# A nanobody against an ArsR family regulator

A tyrosine at the start of a helix, the middle one of three in a row, marks this site on an ArsR family transcriptional regulator from Candidatus Lokiarchaeota. All structures and binding outcomes here were computed, and none was measured in an assay.

Target, possibly a single domain: MSELTEKIADFLKVLSDQTRLEILELLKNGEKTSKDIQTTLDKSQSTVSQHLKRLYDEDLILFEEKDNLKYYKIKYYYIFKILSFIQSFVITLQKDKVRKLTEYDRYDTLT

Starting nanobody, numbered sequentially like the target: QVQLQESGGGLVQAGGSLRLSCAASGNTRLTKDMGWYRQAPGKEREFVAAIFGDGSTFYADSVKGRFTISRDNAKNTVYLQMNSLKPEDTAVYYCASPGQTYWGQGTQVTVSS

A model of the two together, with the target as the first chain:
Amino acid sequence: MSELTEKIADFLKVLSDQTRLEILELLKNGEKTSKDIQTTLDKSQSTVSQHLKRLYDEDLILFEEKDNLKYYKIKYYYIFKILSFIQSFVITLQKDKVRKLTEYDRYDTLT
Amino acid sequence: QVQLQESGGGLVQAGGSLRLSCAASGNTRLTKDMGWYRQAPGKEREFVAAIFGDGSTFYADSVKGRFTISRDNAKNTVYLQMNSLKPEDTAVYYCASPGQTYWGQGTQVTVSS
């Protein structure tokens, strides 16, 4: 298995968490402190700290210190283009599921 | 190393337009993805718009439909066309390279009501 394939797998594991995806969305328009993220997502300090470390270690976010506070922000905004392609495909898969259910309903009810 | 220089800021009435420029020099291979950011007094710096090496763009929700990012590769220059300006757009505007490694000095935009 190539080193690049292993790095791709590690990257995908970082994105495979709902809370980390929500953190990325919160940071999309600007920087936030850990407390801002905790309050908005209704998550504990320890939970948010663990997710921020995972995102930071994978180079998806960075921070700047101002007055002894860390202000987290998106490192590479291209992440949102990547997520939008994934979202589009997920929607395609869900449309197939809904279409199959709708075809079943047509046989059961009305045409 | 990359040097970034913003220009085109100024004072404008609400509803007006400005075009900002970000000229890059040095190792311009490092400027394939570029972004605009802004910071109003007493506020956190916020993302405005990005343009990527594949030509695609991404905009903050607050500027969609009013601002357009574009690039002239021959001049190594990225532009931000700002239309329908509001007092809330008042800020220092910065351009930045990928990963926010290199920043310009900023250009002031002031929108009066």
């Amino acid at each position: 298995m190539s080193e690049l394939t292993e790095k791709i797998a590690d990257f995908l594991k970082v994105l495979s968490d709902q809370t980390r995806l929500e953190i990325l969305e919160l940071l999309k328009n600007g920087e936030k402190t850990s407390k801002d993220i905790q309050t908005t997502l209704d998550k504990s300090q320890s939970t948010v700290s663990q997710h921020l470390k995972r995102l930071y270690d994978e180079d998806l976010i960075l921070f700047e210190e101002k007055d002894n506070l860390k202000y987290y922000k998106i490192k590479y905004y291209y992440i949102f283009k990547i997520l939008s392609f994934i979202q589009s495909f997920v929607i395609t898969l869900q449309k197939d599921k809904v279409r199959k259910l709708t075809e079943y309903d047509r046989y059961d009810t009305l045409t | 190393q990359v040097q970034l220089q913003e220009s085109g800021g100024g004072l404008v009435q609400a509803g007006g337009s400005l075009r900002l420029s970000c000229a890059a020099s040095g190792n311009t291979r490092l400027t394939k993805d570029m972004g605009w950011y802004r910071q109003a007094p007493g506020k956190e710096r916020e993302f405005v718009a990005a343009i990527f090496g594949d030509g695609s763009t991404f905009y903050a929700d607050s500027v969609k439909g009013r601002f357009t990012i574009s690039r002239d590769n021959a001049k190594n220059t990225v532009y931000l066309q700002m239309n329908s300006l509001k007092p809330e757009d008042t800020a220092v505007y910065y351009c930045a390279s990928p990963g926010q490694t290199y920043w310009g000095q900023g250009t002031q935009v002031t929108v009066s009501s």

That tyrosine, target Y77, initially lay against binder Y37, F47, F52 and F58. Each mutant was compared with the best design so far, the parent sequence.

## K32->F/D33->E/F58->Y

In the binder's CDR1, K32 had no stable contact and D33 grazed target Y78, while F58 in CDR2 rested on target K28, Y77 and F80. The modeled complex suggested tighter binding, and this mutant became the parent sequence.

F32 packed on target Y76. E33 lay against Y76 and Y77 and hydrogen-bonded to the backbone of Y77 and Y78, plausibly reaching amides exposed at the helix start. Y58 hydrogen-bonded to K28 and packed on Y77, F80 and K81. The gain could not be assigned to any one mutation.

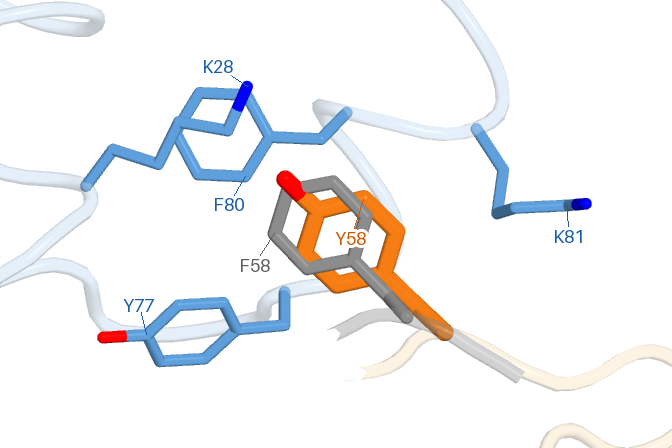
F58->Y beside target K28, Y77, F80 and K81, with the old side chain gray, the new one orange and target residues blue. Only one of the repeated predictions is pictured each time, with dashes for its possible hydrogen bonds; some don't hold up in repeat predictions, and the text doesn't count them.

## F52->E

Binder F52, in CDR2, packed against target Y77, Y78 and K81. With glutamate there, the binder was predicted to bind less readily. E52 touched Y78 and hydrogen-bonded to its backbone but left Y77 and K81. A new salt bridge from binder D54 to K81 apparently could not replace the ring's packing.

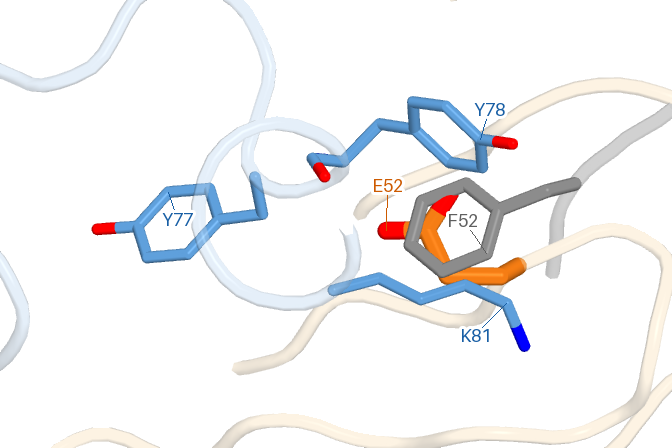
F52->E with target Y77, Y78 and K81.

## F32->W/E33->Q/G99->N

Binder F32 lay on target Y76, E33 held the helix start, and G99 in CDR3 brushed L62, K75 and Y76. According to the prediction, this mutant was far worse at holding the target. No reliable complex emerged, so the contacts could not identify a cause.

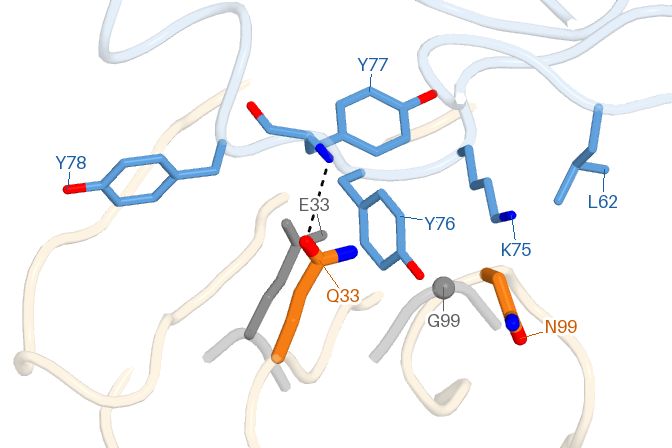
E33->Q and G99->N near target L62, K75, Y76, Y77 and Y78.

## E33->Q/G99->P/Q100->R

Besides E33 and G99, this mutant changed binder Q100, which hydrogen-bonded to the backbone of target I74. Predicted affinity fell far below that of the parent sequence, and the binding mode was unresolved. The lost charge, the rigid proline or an arginine near target lysines could each have contributed.

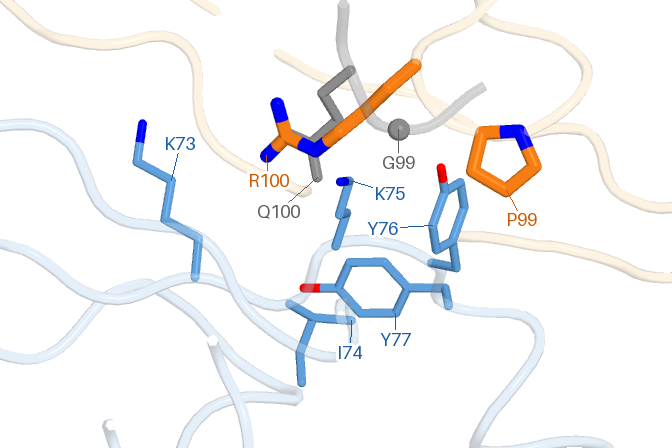
Q100->R and G99->P alongside target K73 through Y77.

## A50->V/T57->N/G99->V

In CDR2, binder A50 grazed target Y77 and T57 made a backbone hydrogen bond to K81; G99 sat lightly near Y76. The computed consequence was a large loss in complex formation. Both valines packed on Y77, but binder Y58 came off it and N57 had no lasting contact. The added bulk may have displaced a better arrangement.

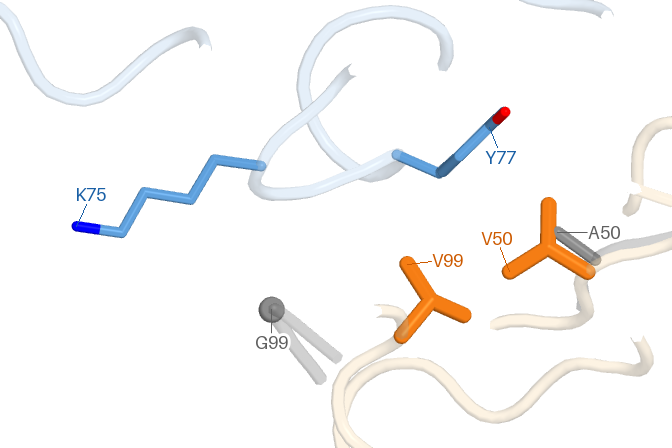
G99->V and A50->V near target K75 and Y77, with the old binder laid onto the new pose.

## F52->Y

This mutation added a hydroxyl to the binder ring lying on target Y77, Y78 and K81. The prediction placed it below the parent sequence. Y52 kept that packing and added hydrogen bonds to the backbone of Y77 and Y78, so the contacts did not explain the loss. The hydroxyl may have competed with binder E33 for that backbone.

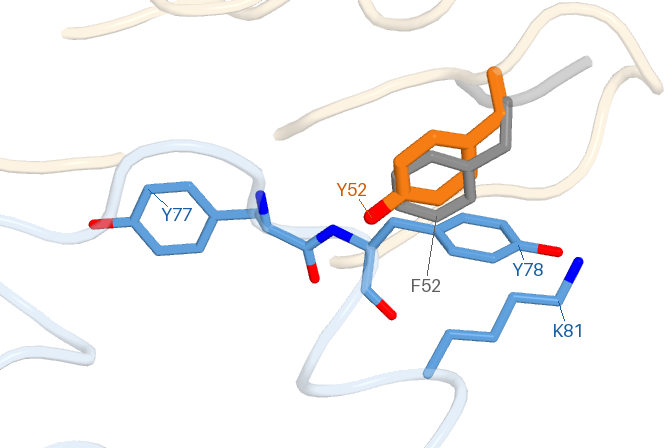
F52->Y against target Y77, Y78 and K81.

## E33->I

Binder E33, hydrogen-bonded to the backbone of target Y77 and Y78, was changed alone. The model suggested much looser binding and gave no dependable pose. An isoleucine side chain cannot accept hydrogen bonds, so it probably left the helix start without a partner.

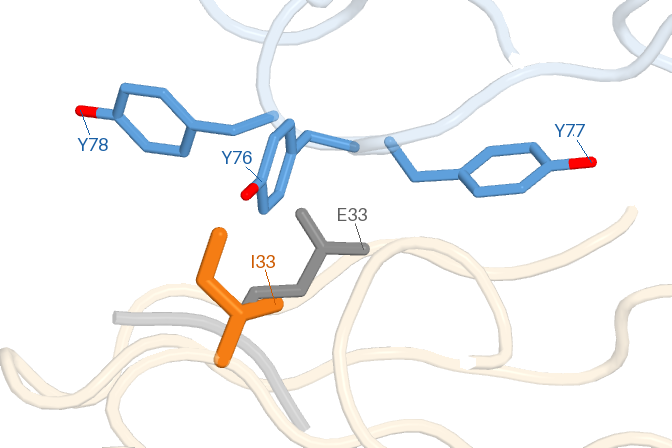
E33->I near target Y76, Y77 and Y78, with the mutant laid onto the earlier pose.

## F32->M

Binder F32 packed on target Y76. With methionine, the binder was expected to bind about as before, and the parent sequence was kept. M32 only skimmed Y76, suggesting that this ring contact contributed little.

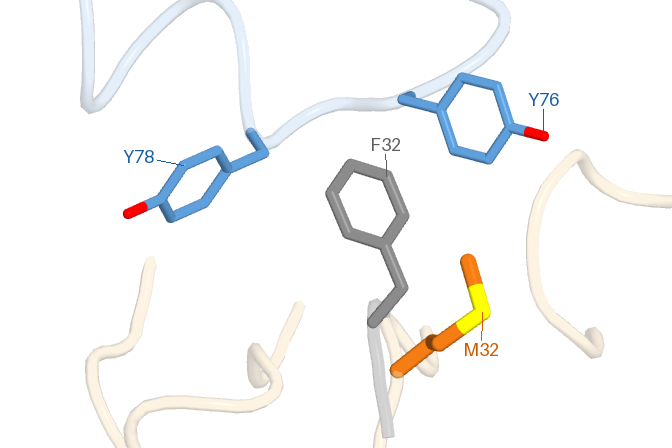
F32->M beside target Y76 and Y78.

## S56->V

Binder S56, in CDR2, made glancing contact with target Y78 and K81. Valine was predicted to make the binder worse at holding the target. V56 did pack on K81, so the contacts offered no clear reason; a small polar residue may better suit the lysine's surroundings.

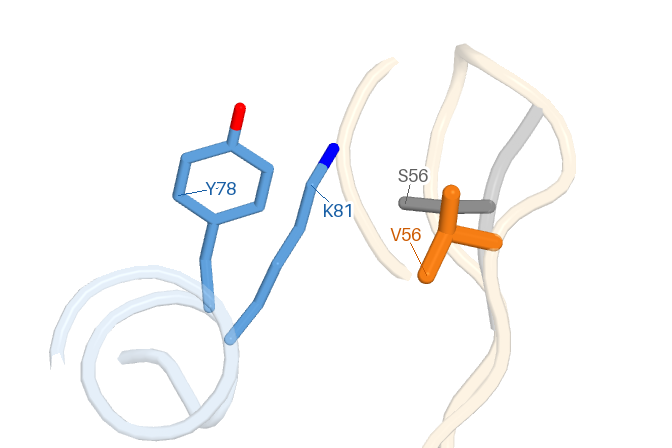
S56->V beside target Y78 and K81.

## E33->D/Y58->F/G99->L

This mutant shortened binder E33 at the helix start, removed the Y58 hydroxyl bonded to target K28, and enlarged G99 beside Y76. Computed affinity dropped sharply, with no credible complex. Aspartate may have been too short, but the other mutations confounded that reading.

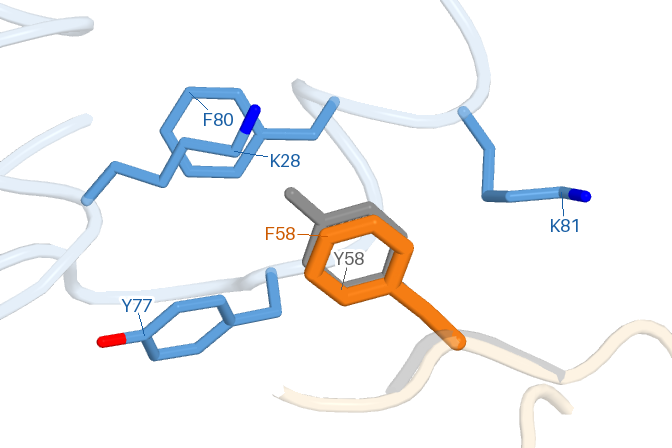
Y58->F near target K28, Y77, F80 and K81, with the mutant laid onto the earlier pose.

## E33->W/D54->M/G99->W

Tryptophans replaced binder E33 at the helix start and G99 near target Y76, and methionine replaced D54, which hydrogen-bonded to Y78. The prediction was a large loss in binding, without a trustworthy pose. Crowding and lost hydrogen bonds were both plausible causes.

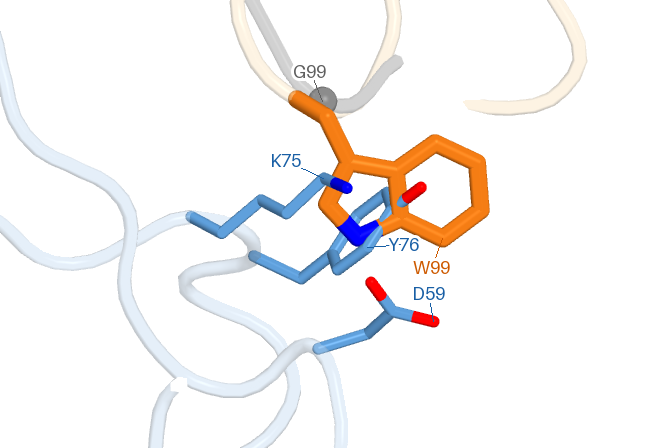
G99->W near target D59, K75 and Y76, with the mutant laid onto the earlier pose.

## P98->N

Binder P98, in CDR3, rested against target Y76. Asparagine was predicted to make a better binder, and this mutant became the parent sequence.

N98 kept the packing and added a hydrogen bond to Y76. Binder Q100 gained a backbone-to-backbone hydrogen bond with target K75, and F32 moved from Y76 to Y78. Removing the proline probably let CDR3 settle against the target loop while supplying a polar partner for the tyrosine.

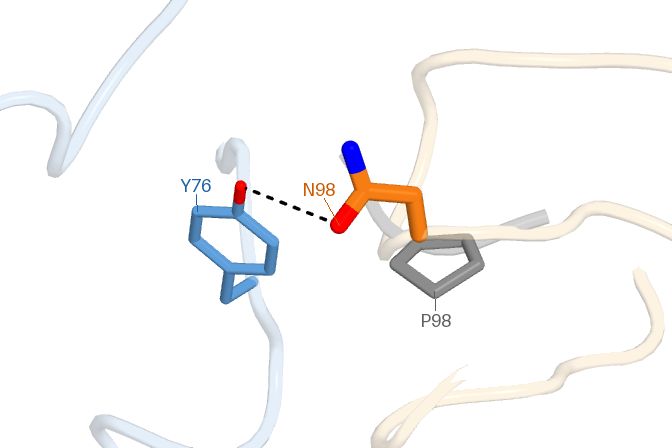
P98->N against target Y76.

## G99->L

Binder G99 now just brushed target K75 and Y76. The modeling indicated that leucine loosened binding greatly, and no convincing complex formed. This single mutation suggested either little room for a side chain or a backbone shape that favors glycine.

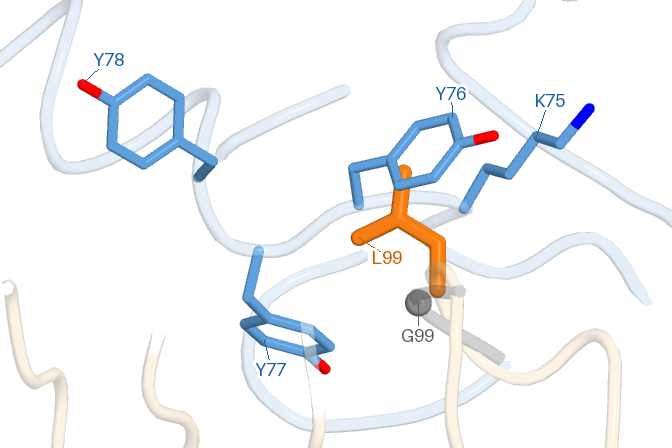
G99->L near target K75 through Y78, with the mutant laid onto the earlier pose.

## F32->W

Binder F32 now lay on target Y78. With tryptophan, the binder was expected to bind about as readily, and the parent sequence stayed. W32 also packed on Y78, as now did binder D54. The position seemed to have room for a larger ring but no use for it.

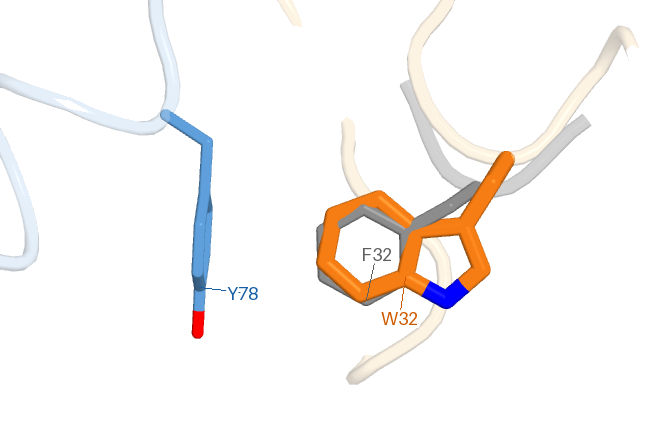
F32->W against target Y78.

## F32->Y/F52->G/T57->N

Binder F32 touched target Y78, F52 spanned Y77, Y78 and K81, and the T57 backbone bonded to K81. By prediction, the mutant held the target less well. Y32 had no steady partner, G52 and N57 made only marginal contact, and binder E33 lost its backbone hydrogen bonds. The F52 ring may have helped position E33, though this mutant did not isolate that effect.

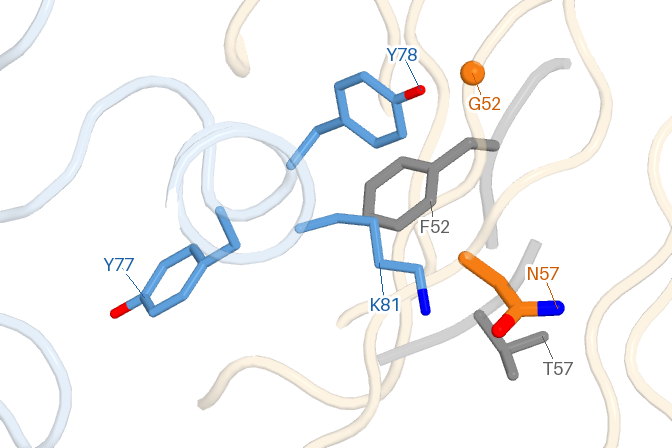
F52->G and T57->N near target Y77, Y78 and K81.

## E33->G

This mutation deleted the binder side chain that packed on target Y76 and Y77 and bonded to the helix start. Predicted affinity was greatly diminished, with no settled pose. Since glycine adds no bulk, the loss pointed to the glutamate's own interactions.

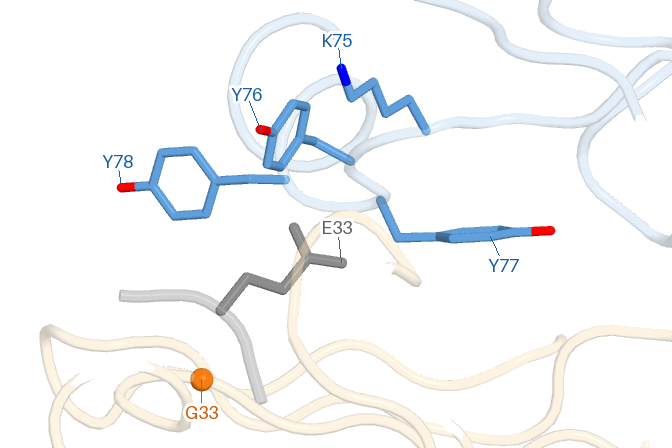
E33->G near target K75 through Y78.

## F32->V/S56->T/G99->N

Binder F32 packed on target Y78, S56 grazed Y78 and K81, and G99 grazed K75 and Y76. The computed result was a large loss in binding, and the binder could not be placed reliably. Replacing G99 was a likely cause, given the leucine result, but was not isolated here.

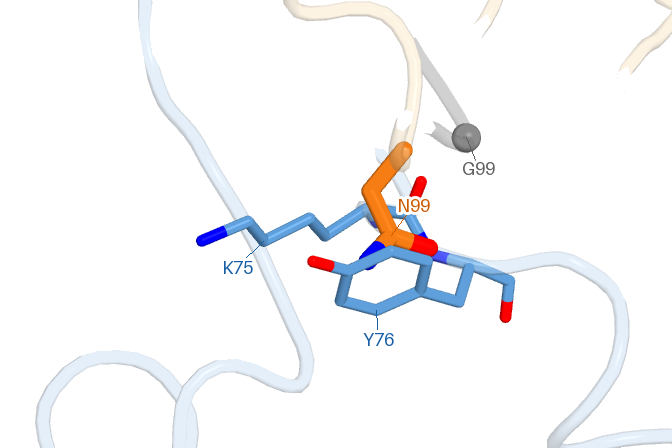
G99->N near target K75 and Y76, with the mutant laid onto the earlier pose.

## E33->L

Leucine replaced the binder glutamate bonded to the backbone of target Y77 and Y78. The mutant was predicted to bind far more weakly than the parent sequence and had no well-defined pose. Similar bulk apparently could not stand in for the carboxylate.

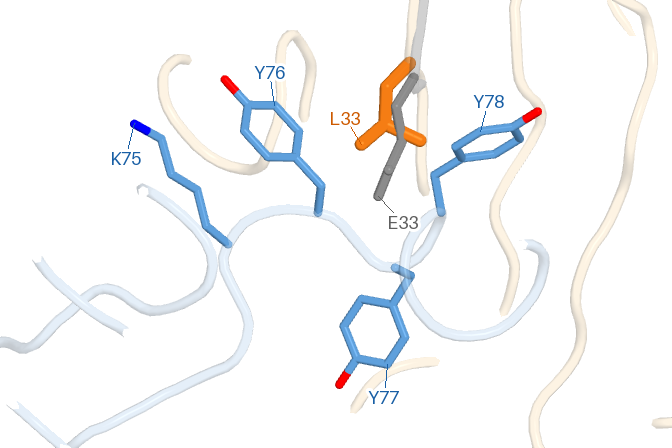
E33->L near target K75 through Y78, with the mutant laid onto the earlier pose.

## What the target wants from a binder

The best design carried K32->F/D33->E/F58->Y/P98->N. It was predicted to bind far better than the starting nanobody, with moderate confidence in the modeled interface.

Final sequence: QVQLQESGGGLVQAGGSLRLSCAASGNTRLTFEMGWYRQAPGKEREFVAAIFGDGSTYYADSVKGRFTISRDNAKNTVYLQMNSLKPEDTAVYYCASNGQTYWGQGTQVTVSS

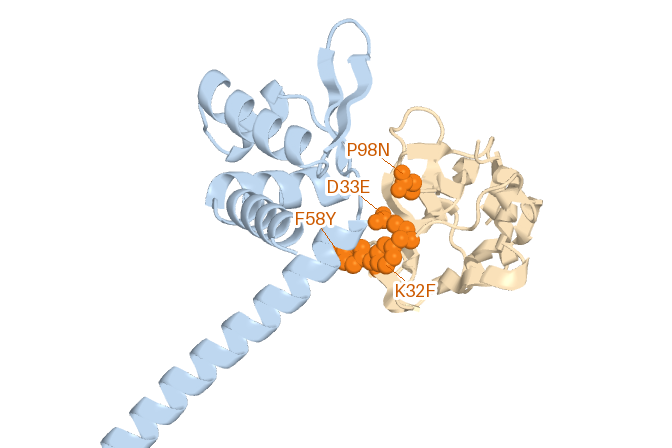
The final complex, with the target pale blue, the binder pale orange and side chains that differ from the start as orange spheres.

The predictions favored a glutamate at binder position 33, reaching the backbone of target Y77 and Y78. Around it they favored aromatic packing: binder Y37, F47, F52 and Y58 all met Y77, with phenylalanine preferred over tyrosine or glutamate at 52. Polar contacts completed the site, from binder Y58 to target K28, D54 to Y78, the T57 backbone to K81, and Q100 to the backbone of I74 and K75, though these were not tested singly.

In CDR3, the predictions favored asparagine at 98, facing target Y76, and glycine at 99. Binder position 32 was permissive, accepting methionine or tryptophan, while serine fared better than valine at 56. Above all, they argued against replacing E33 or G99: every mutant of a parent sequence that changed either was predicted to bind far worse.